User: The target is a YceI-like domain-containing protein from Bacteroidota.

Target sequence: MKRLLFLSLFIIGFFAFTHAQDATINSVKAKTTFFSVAPLEDISAVTNEATSSINKNTGQITVRIPIKSFDFPDELMEEHFNDNYLESDKFPMATFTGKITNPVDWKRLGKIDVTADGVLNIHGVNQQRTIAGSLIVGNNGVQLDSKFKVKLADFNIKIPKLVFQKIAESIDVTCQFVYEAK

Starting binder: MDKEKLEQFFSTFEKNFKLFLPQLKKDVEELVEKGGSREEVEDLIKRNIAEFAFLQILYFRKLFR

A model of the two together, with the target as the first chain:
Amino acid sequence: MKRLLFLSLFIIGFFAFTHAQDATINSVKAKTTFFSVAPLEDISAVTNEATSSINKNTGQITVRIPIKSFDFPDELMEEHFNDNYLESDKFPMATFTGKITNPVDWKRLGKIDVTADGVLNIHGVNQQRTIAGSLIVGNNGVQLDSKFKVKLADFNIKIPKLVFQKIAESIDVTCQFVYEAK
Amino acid sequence: MDKEKLEQFFSTFEKNFKLFLPQLKKDVEELVEKGGSREEVEDLIKRNIAEFAFLQILYFRKLFR
Repeated sequence: MKRLLFLSLFIIGFFAFTHAQDATINSVKAKTTFFSVAPLEDISAVTNEATSSINKNTGQITVRIPIKSFDFPDELMEEHFNDNYLESDKFPMATFTGKITNPVDWKRLGKIDVTADGVLNIHGVNQQRTIAGSLIVGNNGVQLDSKFKVKLADFNIKIPKLVFQKIAESIDVTCQFVYEAK
Repeated sequence: MDKEKLEQFFSTFEKNFKLFLPQLKKDVEELVEKGGSREEVEDLIKRNIAEFAFLQILYFRKLFR
């Protein structure tokens, strides 16, 4: 009876320990924008449907962006972007999987500059990237801000370069994530 | 609907097409010379025609906004 009670408490403690020690924080709010200057009409879009997770113990970070969730001011541009540029039916998600490379004191309130090394997948193409950002550690959660450029050719995004009109070769990306308080 | 803007649209369309067709032909010839498959050539043509059409419609919308 005492040994069975001890084994029960040990098993319960083990399961509670593994569930309670999950160091992963998940995003609860997101804003991702991209912008590219073009001669005829600038290309811009916004999504709030991106998700991200950070493991505070390992520094592992994931980002997932549903491409069809990007909202464009012009529905013709939105359709063309999805059907002809990103081929969103075939490649529905952009993802980043990586690790924050600098130490983060998750108990110290304030802003800290960070970098993450990982694989950026866009249009089904993997590219190794180091992406810079800022973490804002607060009492009510964590915020991540990042700005970076995406060169379309690196991801096999083929936009015909017509002689009478040129589309930008690079896109400016801004990511903002707010993570749950833990 | 503004007739002068319609004339401007078609004048621009014609000018752009006169540039587009020779460039597309050259790009296809280069792809074939590099050993491009029939599927690759078809994809190149499709993407270029779609881009050209998209840009003309986008210009039309901008002109009449």

All structures and binding outcomes here come from computation, not measurement.

In the first round, does binding survive A50T/A53G/F54Y intact?

Reply: Yes, and it is predicted to improve, so this becomes the incumbent, the design to build on. On the binder's second helix, Y54 lies against target L76, M77 and H80 as F54 did, keeping the aromatic ring and adding a hydroxyl. Position 50 still grazes target H80 and N84, and 53 makes no lasting contact. Binder L55 and L58 gain contact with target F164 and M77 respectively, while binder R47 loses its polar links to target N84 and E87. Closer packing may explain the gain, but no single mutation can be credited.

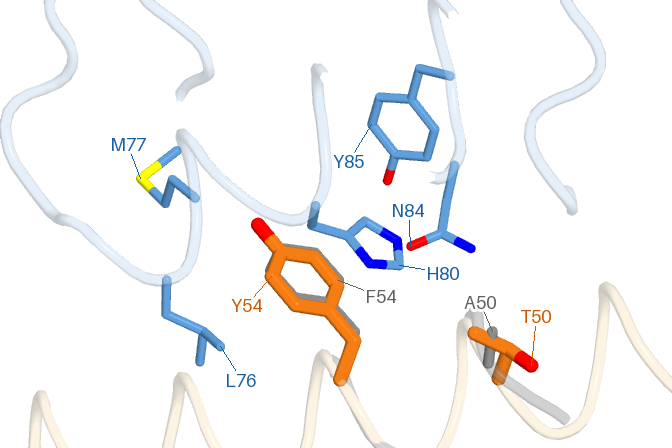
F54Y and A50T, with old side chains gray, new ones orange, and target L76, M77, H80 and N84 blue. Each close-up shows one of several predicted models, with close polar atoms joined by dashes; a bond that most other predictions lack is treated as absent in the text.

User: Up, down, or flat: how does Q23M/N48Q affect binding?

Reply: Down, in the prediction. On the first helix, binder Q23 skims target V163, whereas the nonpolar M23 rests on target L162. Binder position 48 meets target P160 with either amide. These contacts do not explain the decline.

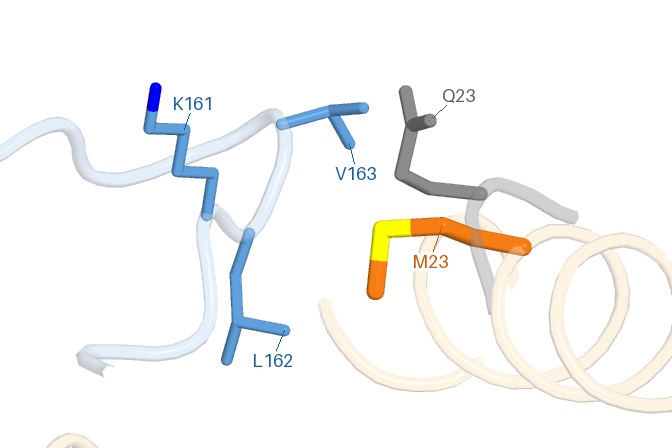
Q23M beside target K161, L162 and V163.

User: If we swap in L58F/R61Y, does the binder hold on any differently?

Reply: Yes, its predicted hold weakens. Binder F58 keeps leucine's contacts with target L76 and M77 and also reaches L40, E41 and D74. Binder Y61 stays against target L76 but lacks arginine's salt bridge to D74. Losing that charge pair may outweigh the ring's wider reach.

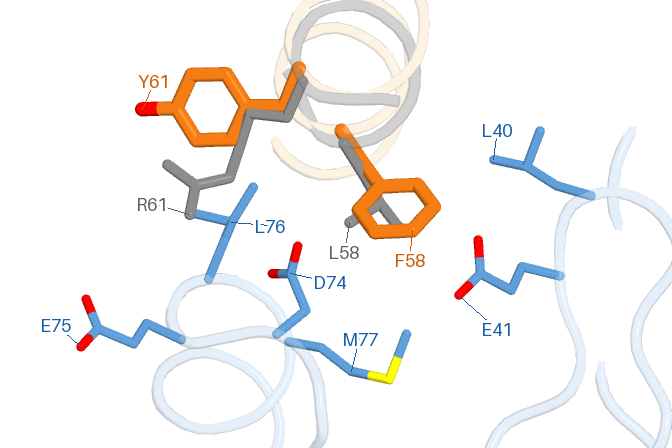
L58F and R61Y among target L40, E41, D74, L76 and M77.

User: True or false: compared with the incumbent, F20K/Y54L/R61S changes binding very little.

Reply: False; predicted binding deteriorates sharply. No reliable bound arrangement emerges, so only the old contacts offer clues. The mutations put a charge where binder F20 met target L162, remove the ring beside target L76, M77 and H80, and take away target D74's salt-bridge partner. Any of these could contribute.

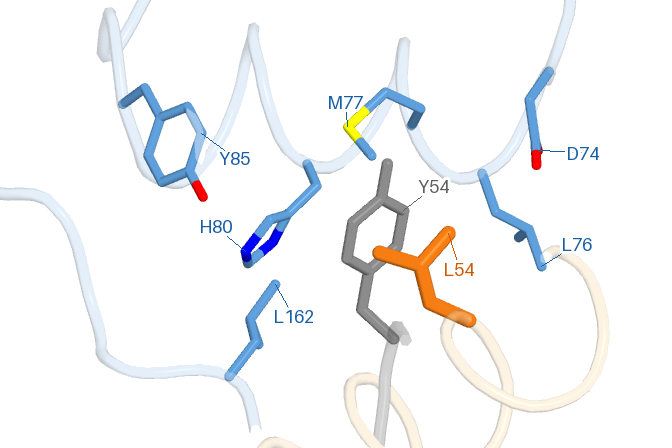
Y54L with target L76, M77, H80 and Y85.

User: Is Y54L/L58F/K62I a stronger or weaker binder than the incumbent?

Reply: Much weaker, as modelled. Binder position 54 loses target M77, and 58 gives up target L76 while gaining L40 and D74. Binder I62 touches target L40, but its side chain cannot donate lysine's hydrogen bond to that backbone. New nonpolar contact seems a poor replacement for the original fit.

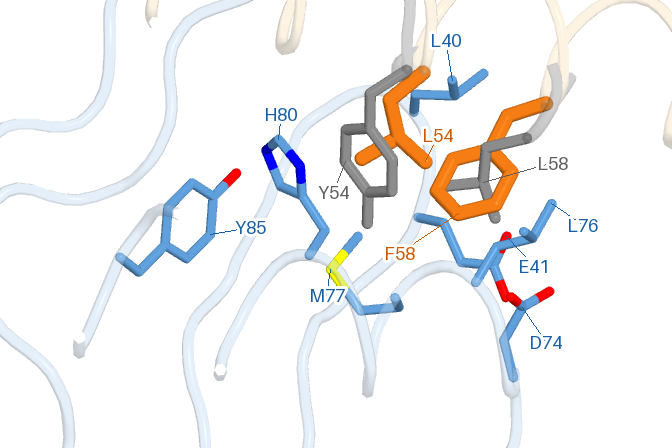
Y54L and L58F near target L40, D74, L76, M77 and H80.

User: Does binding survive F20L/L55A intact?

Reply: No, it is predicted to weaken greatly. Binder L20 hardly reaches target L162, where phenylalanine sat. Binder A55 keeps target F164 and Q165 but loses L40. Binder L58 also leaves target M77, and binder K62 loses its hydrogen bond. The smaller side chains probably leave this hydrophobic surface underfilled.

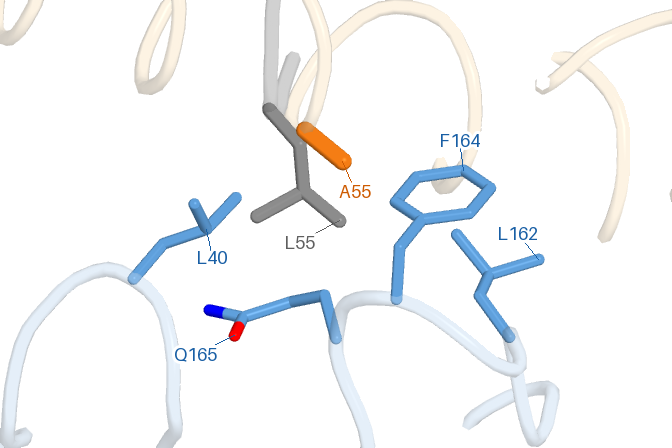
L55A with target L40, L162, F164 and Q165.

User: Up, down, or flat: what does F20R/E51A do to binding?

Reply: Far down, by prediction, and the binder cannot be placed with confidence. In the incumbent, binder E51 hydrogen-bonds to target H80 and Y85 while lying along Y85, P160 and L162. Alanine cannot make those bonds, and arginine at 20 brings charge toward the oily target L162. Both are plausible costs.

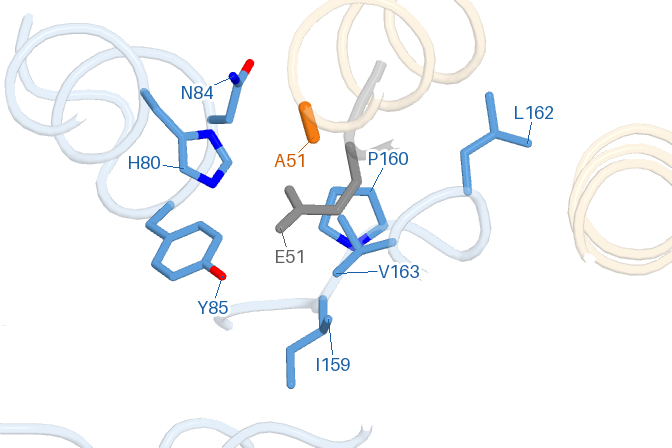
E51A amid target H80, Y85, P160 and L162.

User: With L19K/T50A/R65K swapped in, does the binder hold on any differently?

Reply: Yes, it is expected to hold less well. Binder L19 rests against target V163, whereas K19 only brushes V163 and F164, nonpolar neighbours that offer its charge little. Position 50 stays marginal, and the binder's terminal residue 65 loses its faint contact with target E41 and D74. Binder Y59 also leaves target L40. Several small losses may add up.

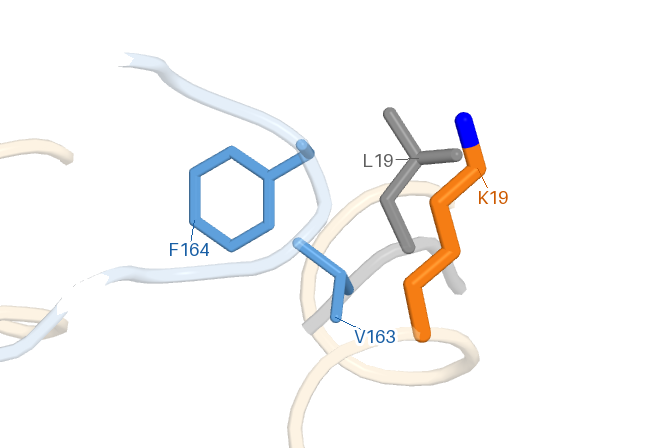
L19K next to target V163 and F164.

User: True or false: L19F/L55V makes little difference to binding relative to the incumbent.

Reply: False; computed binding falls steeply. Despite its size, binder F19 loses target V163 and finds no steady partner. Binder V55 keeps target F164 and Q165 but trades L40 for L162, and binder L58 loses target M77. Valine is shorter and less suited to helices than leucine, which may matter. Binder R47 regains its salt bridge to target E87 without rescuing the design.

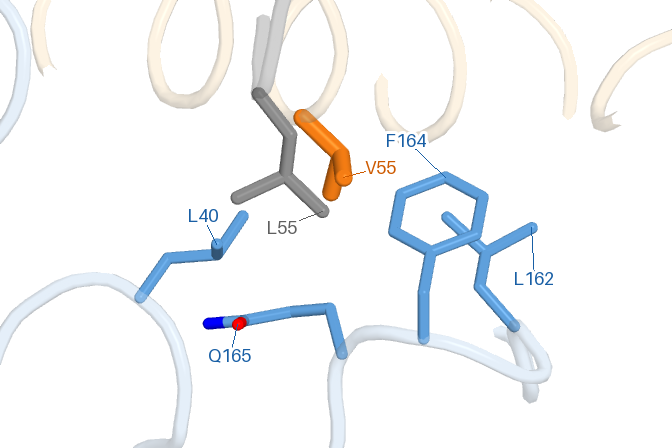
L55V among target L40, L162, F164 and Q165.

User: Is Y54H/K62R stronger or weaker than the incumbent?

Reply: Far weaker, the prediction says. Binder H54 still meets target L76, M77 and H80, and binder R62 preserves the hydrogen bond to target L40's backbone, though binder L55 loses target F164. A smaller, more polar ring may suit this patch poorly, but the contacts hardly account for so large a drop.

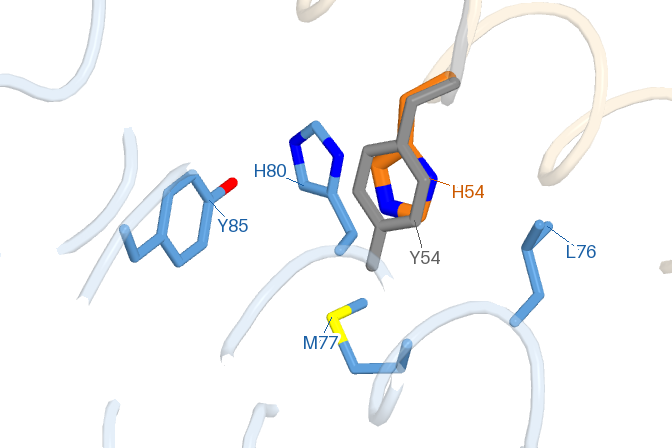
Y54H beside target L76, M77, H80 and Y85.

User: Does binding come through F52D/R65S intact?

Reply: No, predicted binding weakens severely, with no trustworthy model of the complex. Binder F52 sat against target L162 and F164, where burying aspartate's charge would be costly. Binder R65 only skimmed target E41 and D74, so F52D is the likelier cause, though it is not tested alone.

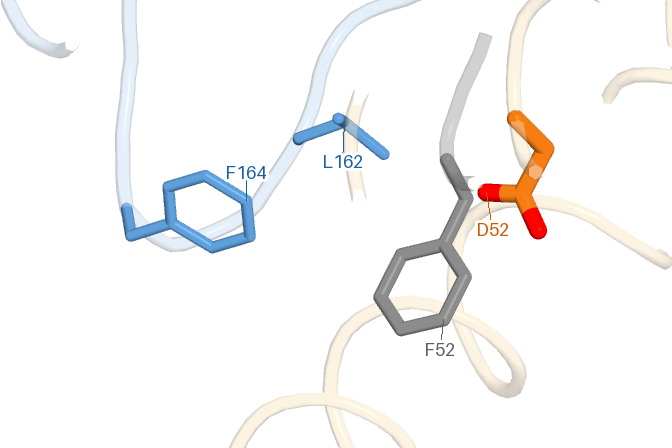
F52D with target L162 and F164.

User: Up, down, or flat: where does I57T/Y59P/R61Q take binding?

Reply: Down a long way, as computed. Binder T57 keeps isoleucine's contact with target L76, but binder P59 loses tyrosine's contact with target L40. Binder Q61 replaces the salt bridge to target D74 with a hydrogen bond. Proline lacks a backbone amide hydrogen and may disrupt the second helix. New hydrogen bonds from binder Q23 to the backbone of target K161 and V163 apparently cannot compensate.

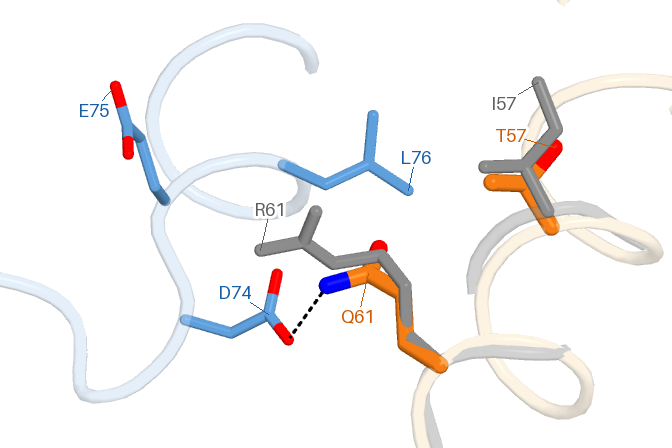
R61Q and I57T near target D74, E75 and L76.

User: If we swap in N16H/I57R, does the binder's hold change?

Reply: Yes, it is predicted to hold on better, and this becomes the incumbent. Both positions keep their partners: 16, on the first helix, meets target F164, and 57 meets target L76. Binder L58 gains contact with target D74. Histidine offers a ring to an aromatic neighbour, while arginine can lay its carbon stem against leucine and bring positive charge toward an acidic stretch. Either might help, but the round does not separate them.

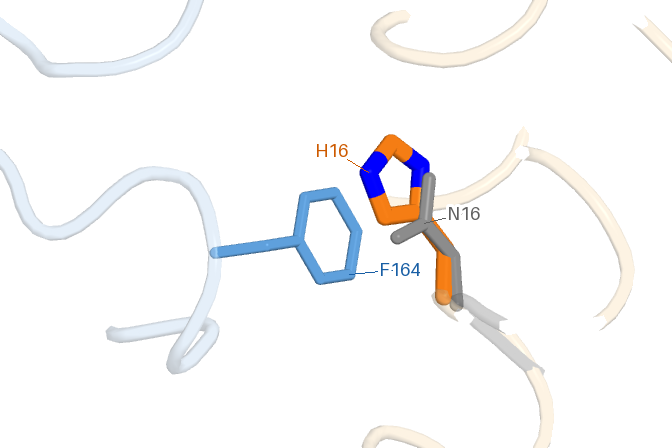
N16H beside target F164.

User: True or false: against this incumbent, F20W/N48I/Y54S changes binding very little.

Reply: False; modelled binding is far poorer, and the binder's placement is uncertain. Tryptophan may crowd the spot where binder F20 met target L162, and isoleucine replaces a small amide beside target P160. Serine is probably too short to cover target L76, M77 and H80 as tyrosine did.

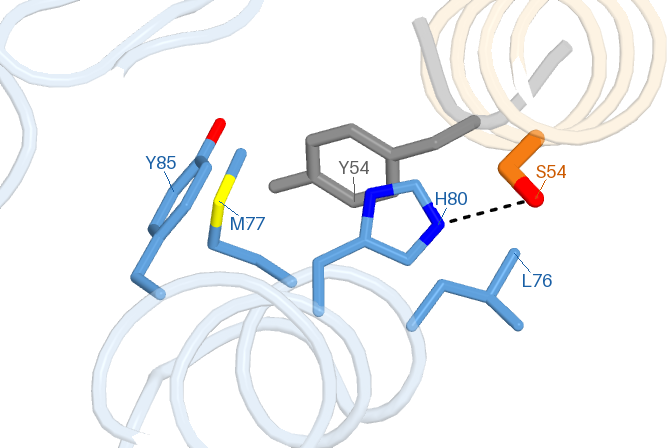
Y54S with target L76, M77, H80 and Y85.

User: Does Y54W/R57H/L58M bind more strongly or more weakly than the incumbent?

Reply: Much more weakly, by prediction. The mutated positions keep their partners, binder W54 adds a hydrogen bond to target L76's backbone, and binder M58 also reaches that leucine. However, binder F52 loses target L162, and binder L55 loses target L40 and F164. Accommodating the new side chains may pull neighbouring ones out of place.

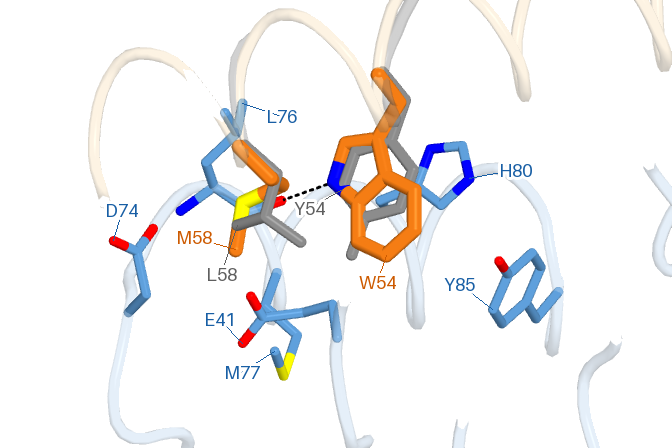
Y54W and L58M among target E41, D74, L76, M77 and H80.

User: Does binding survive E51D/Y54M intact?

Reply: No, a large loss is predicted. Binder D51 retains the hydrogen bonds to target H80 and Y85 but, being shorter, no longer touches L162. Binder M54 keeps tyrosine's partners with a flexible chain in place of a ring. Binder F52 and L58 lose target L162 and M77 respectively, suggesting that the hydrogen bonds need the surrounding packing too.

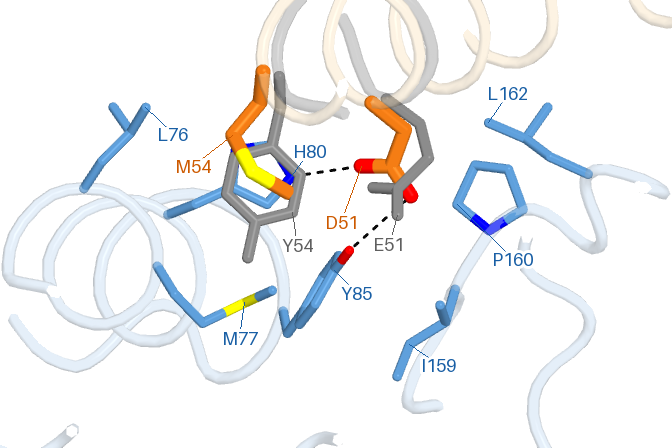
E51D and Y54M near target L76, M77, H80, Y85 and L162.

User: Up, down, or flat: how does H16V/Y54S/R65K affect binding?

Reply: Sharply down in the prediction, with no dependable bound structure. The mutations remove the binder's rings facing target F164 and the L76, M77 and H80 patch. They also shorten residue 65, which in this incumbent forms a salt bridge with target E41. Serine at 54 is again a suspect, though again not isolated.

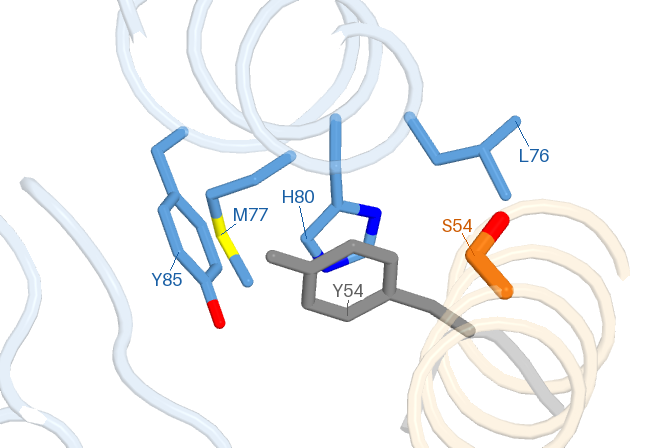
Y54S alongside target L76, M77, H80 and Y85.

User: If we swap in Q23W/R57I, does the binder hold on any differently?

Reply: Yes, its computed hold is far weaker. Binder W23 leans on target K161 and L162, where glutamine merely grazed V163. Restored binder I57 still meets target L76, but binder L58 loses target D74. This fits a useful role for arginine at 57, although bulky tryptophan could equally be responsible.

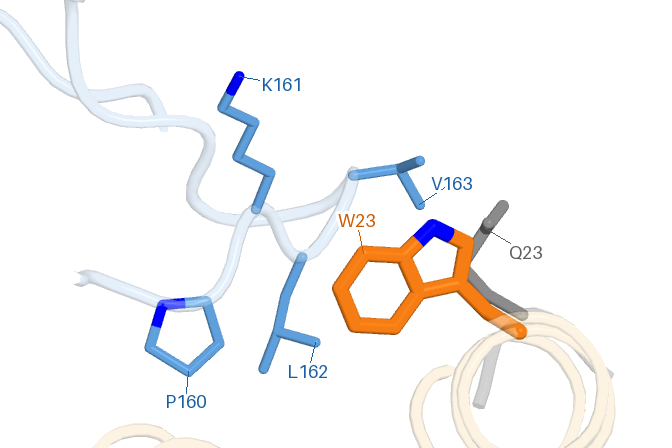
Q23W beside target P160, K161, L162 and V163.

User: Which design comes out best, and what does this target want from a binder?

Reply: The best carries N16H/A50T/A53G/F54Y/I57R. It is predicted to bind far better than the start, with a confidently modelled interface.

Final binder: MDKEKLEQFFSTFEKHFKLFLPQLKKDVEELVEKGGSREEVEDLIKRNITEFGYLQRLYFRKLFR

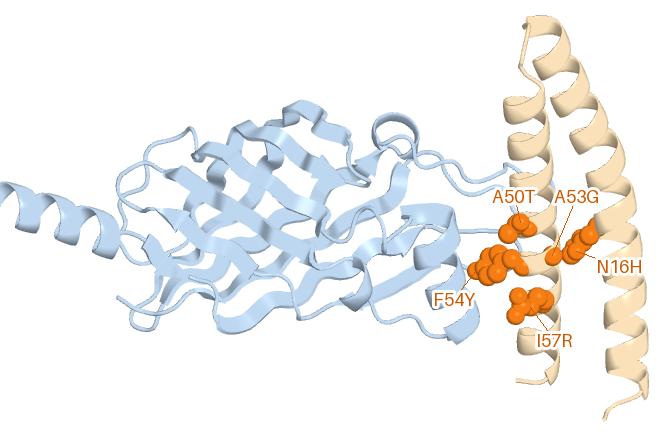
The final complex, with the target pale blue, the binder pale orange, and side chains changed from the start as orange spheres.

The predictions favor a hydrophobic face carried mainly by the binder's second helix. Y54 covers the target's helical L76, M77 and H80, flanked by binder R57 and L58. Binder F20 and F52 meet the target's loop at L162, while binder H16, F52 and L55 gather around target F164. Binder L55 and Y59 also cover target L40.

They also favor polar side chains with enough reach: glutamate at 51 for target H80 and Y85, arginine at 61 for target D74, lysine at 62 for target E41 and the L40 backbone, and arginine at 65 for target E41.

They disfavor designs with charge at binder 19, 20 or 52, shorter side chains at 51 or 55, large hydrophobic ones at 23, or proline at 59. Every variant replacing Y54 also fares far worse, even when its contacts persist. Because mutations always come in groups, these preferences for individual positions remain inferences.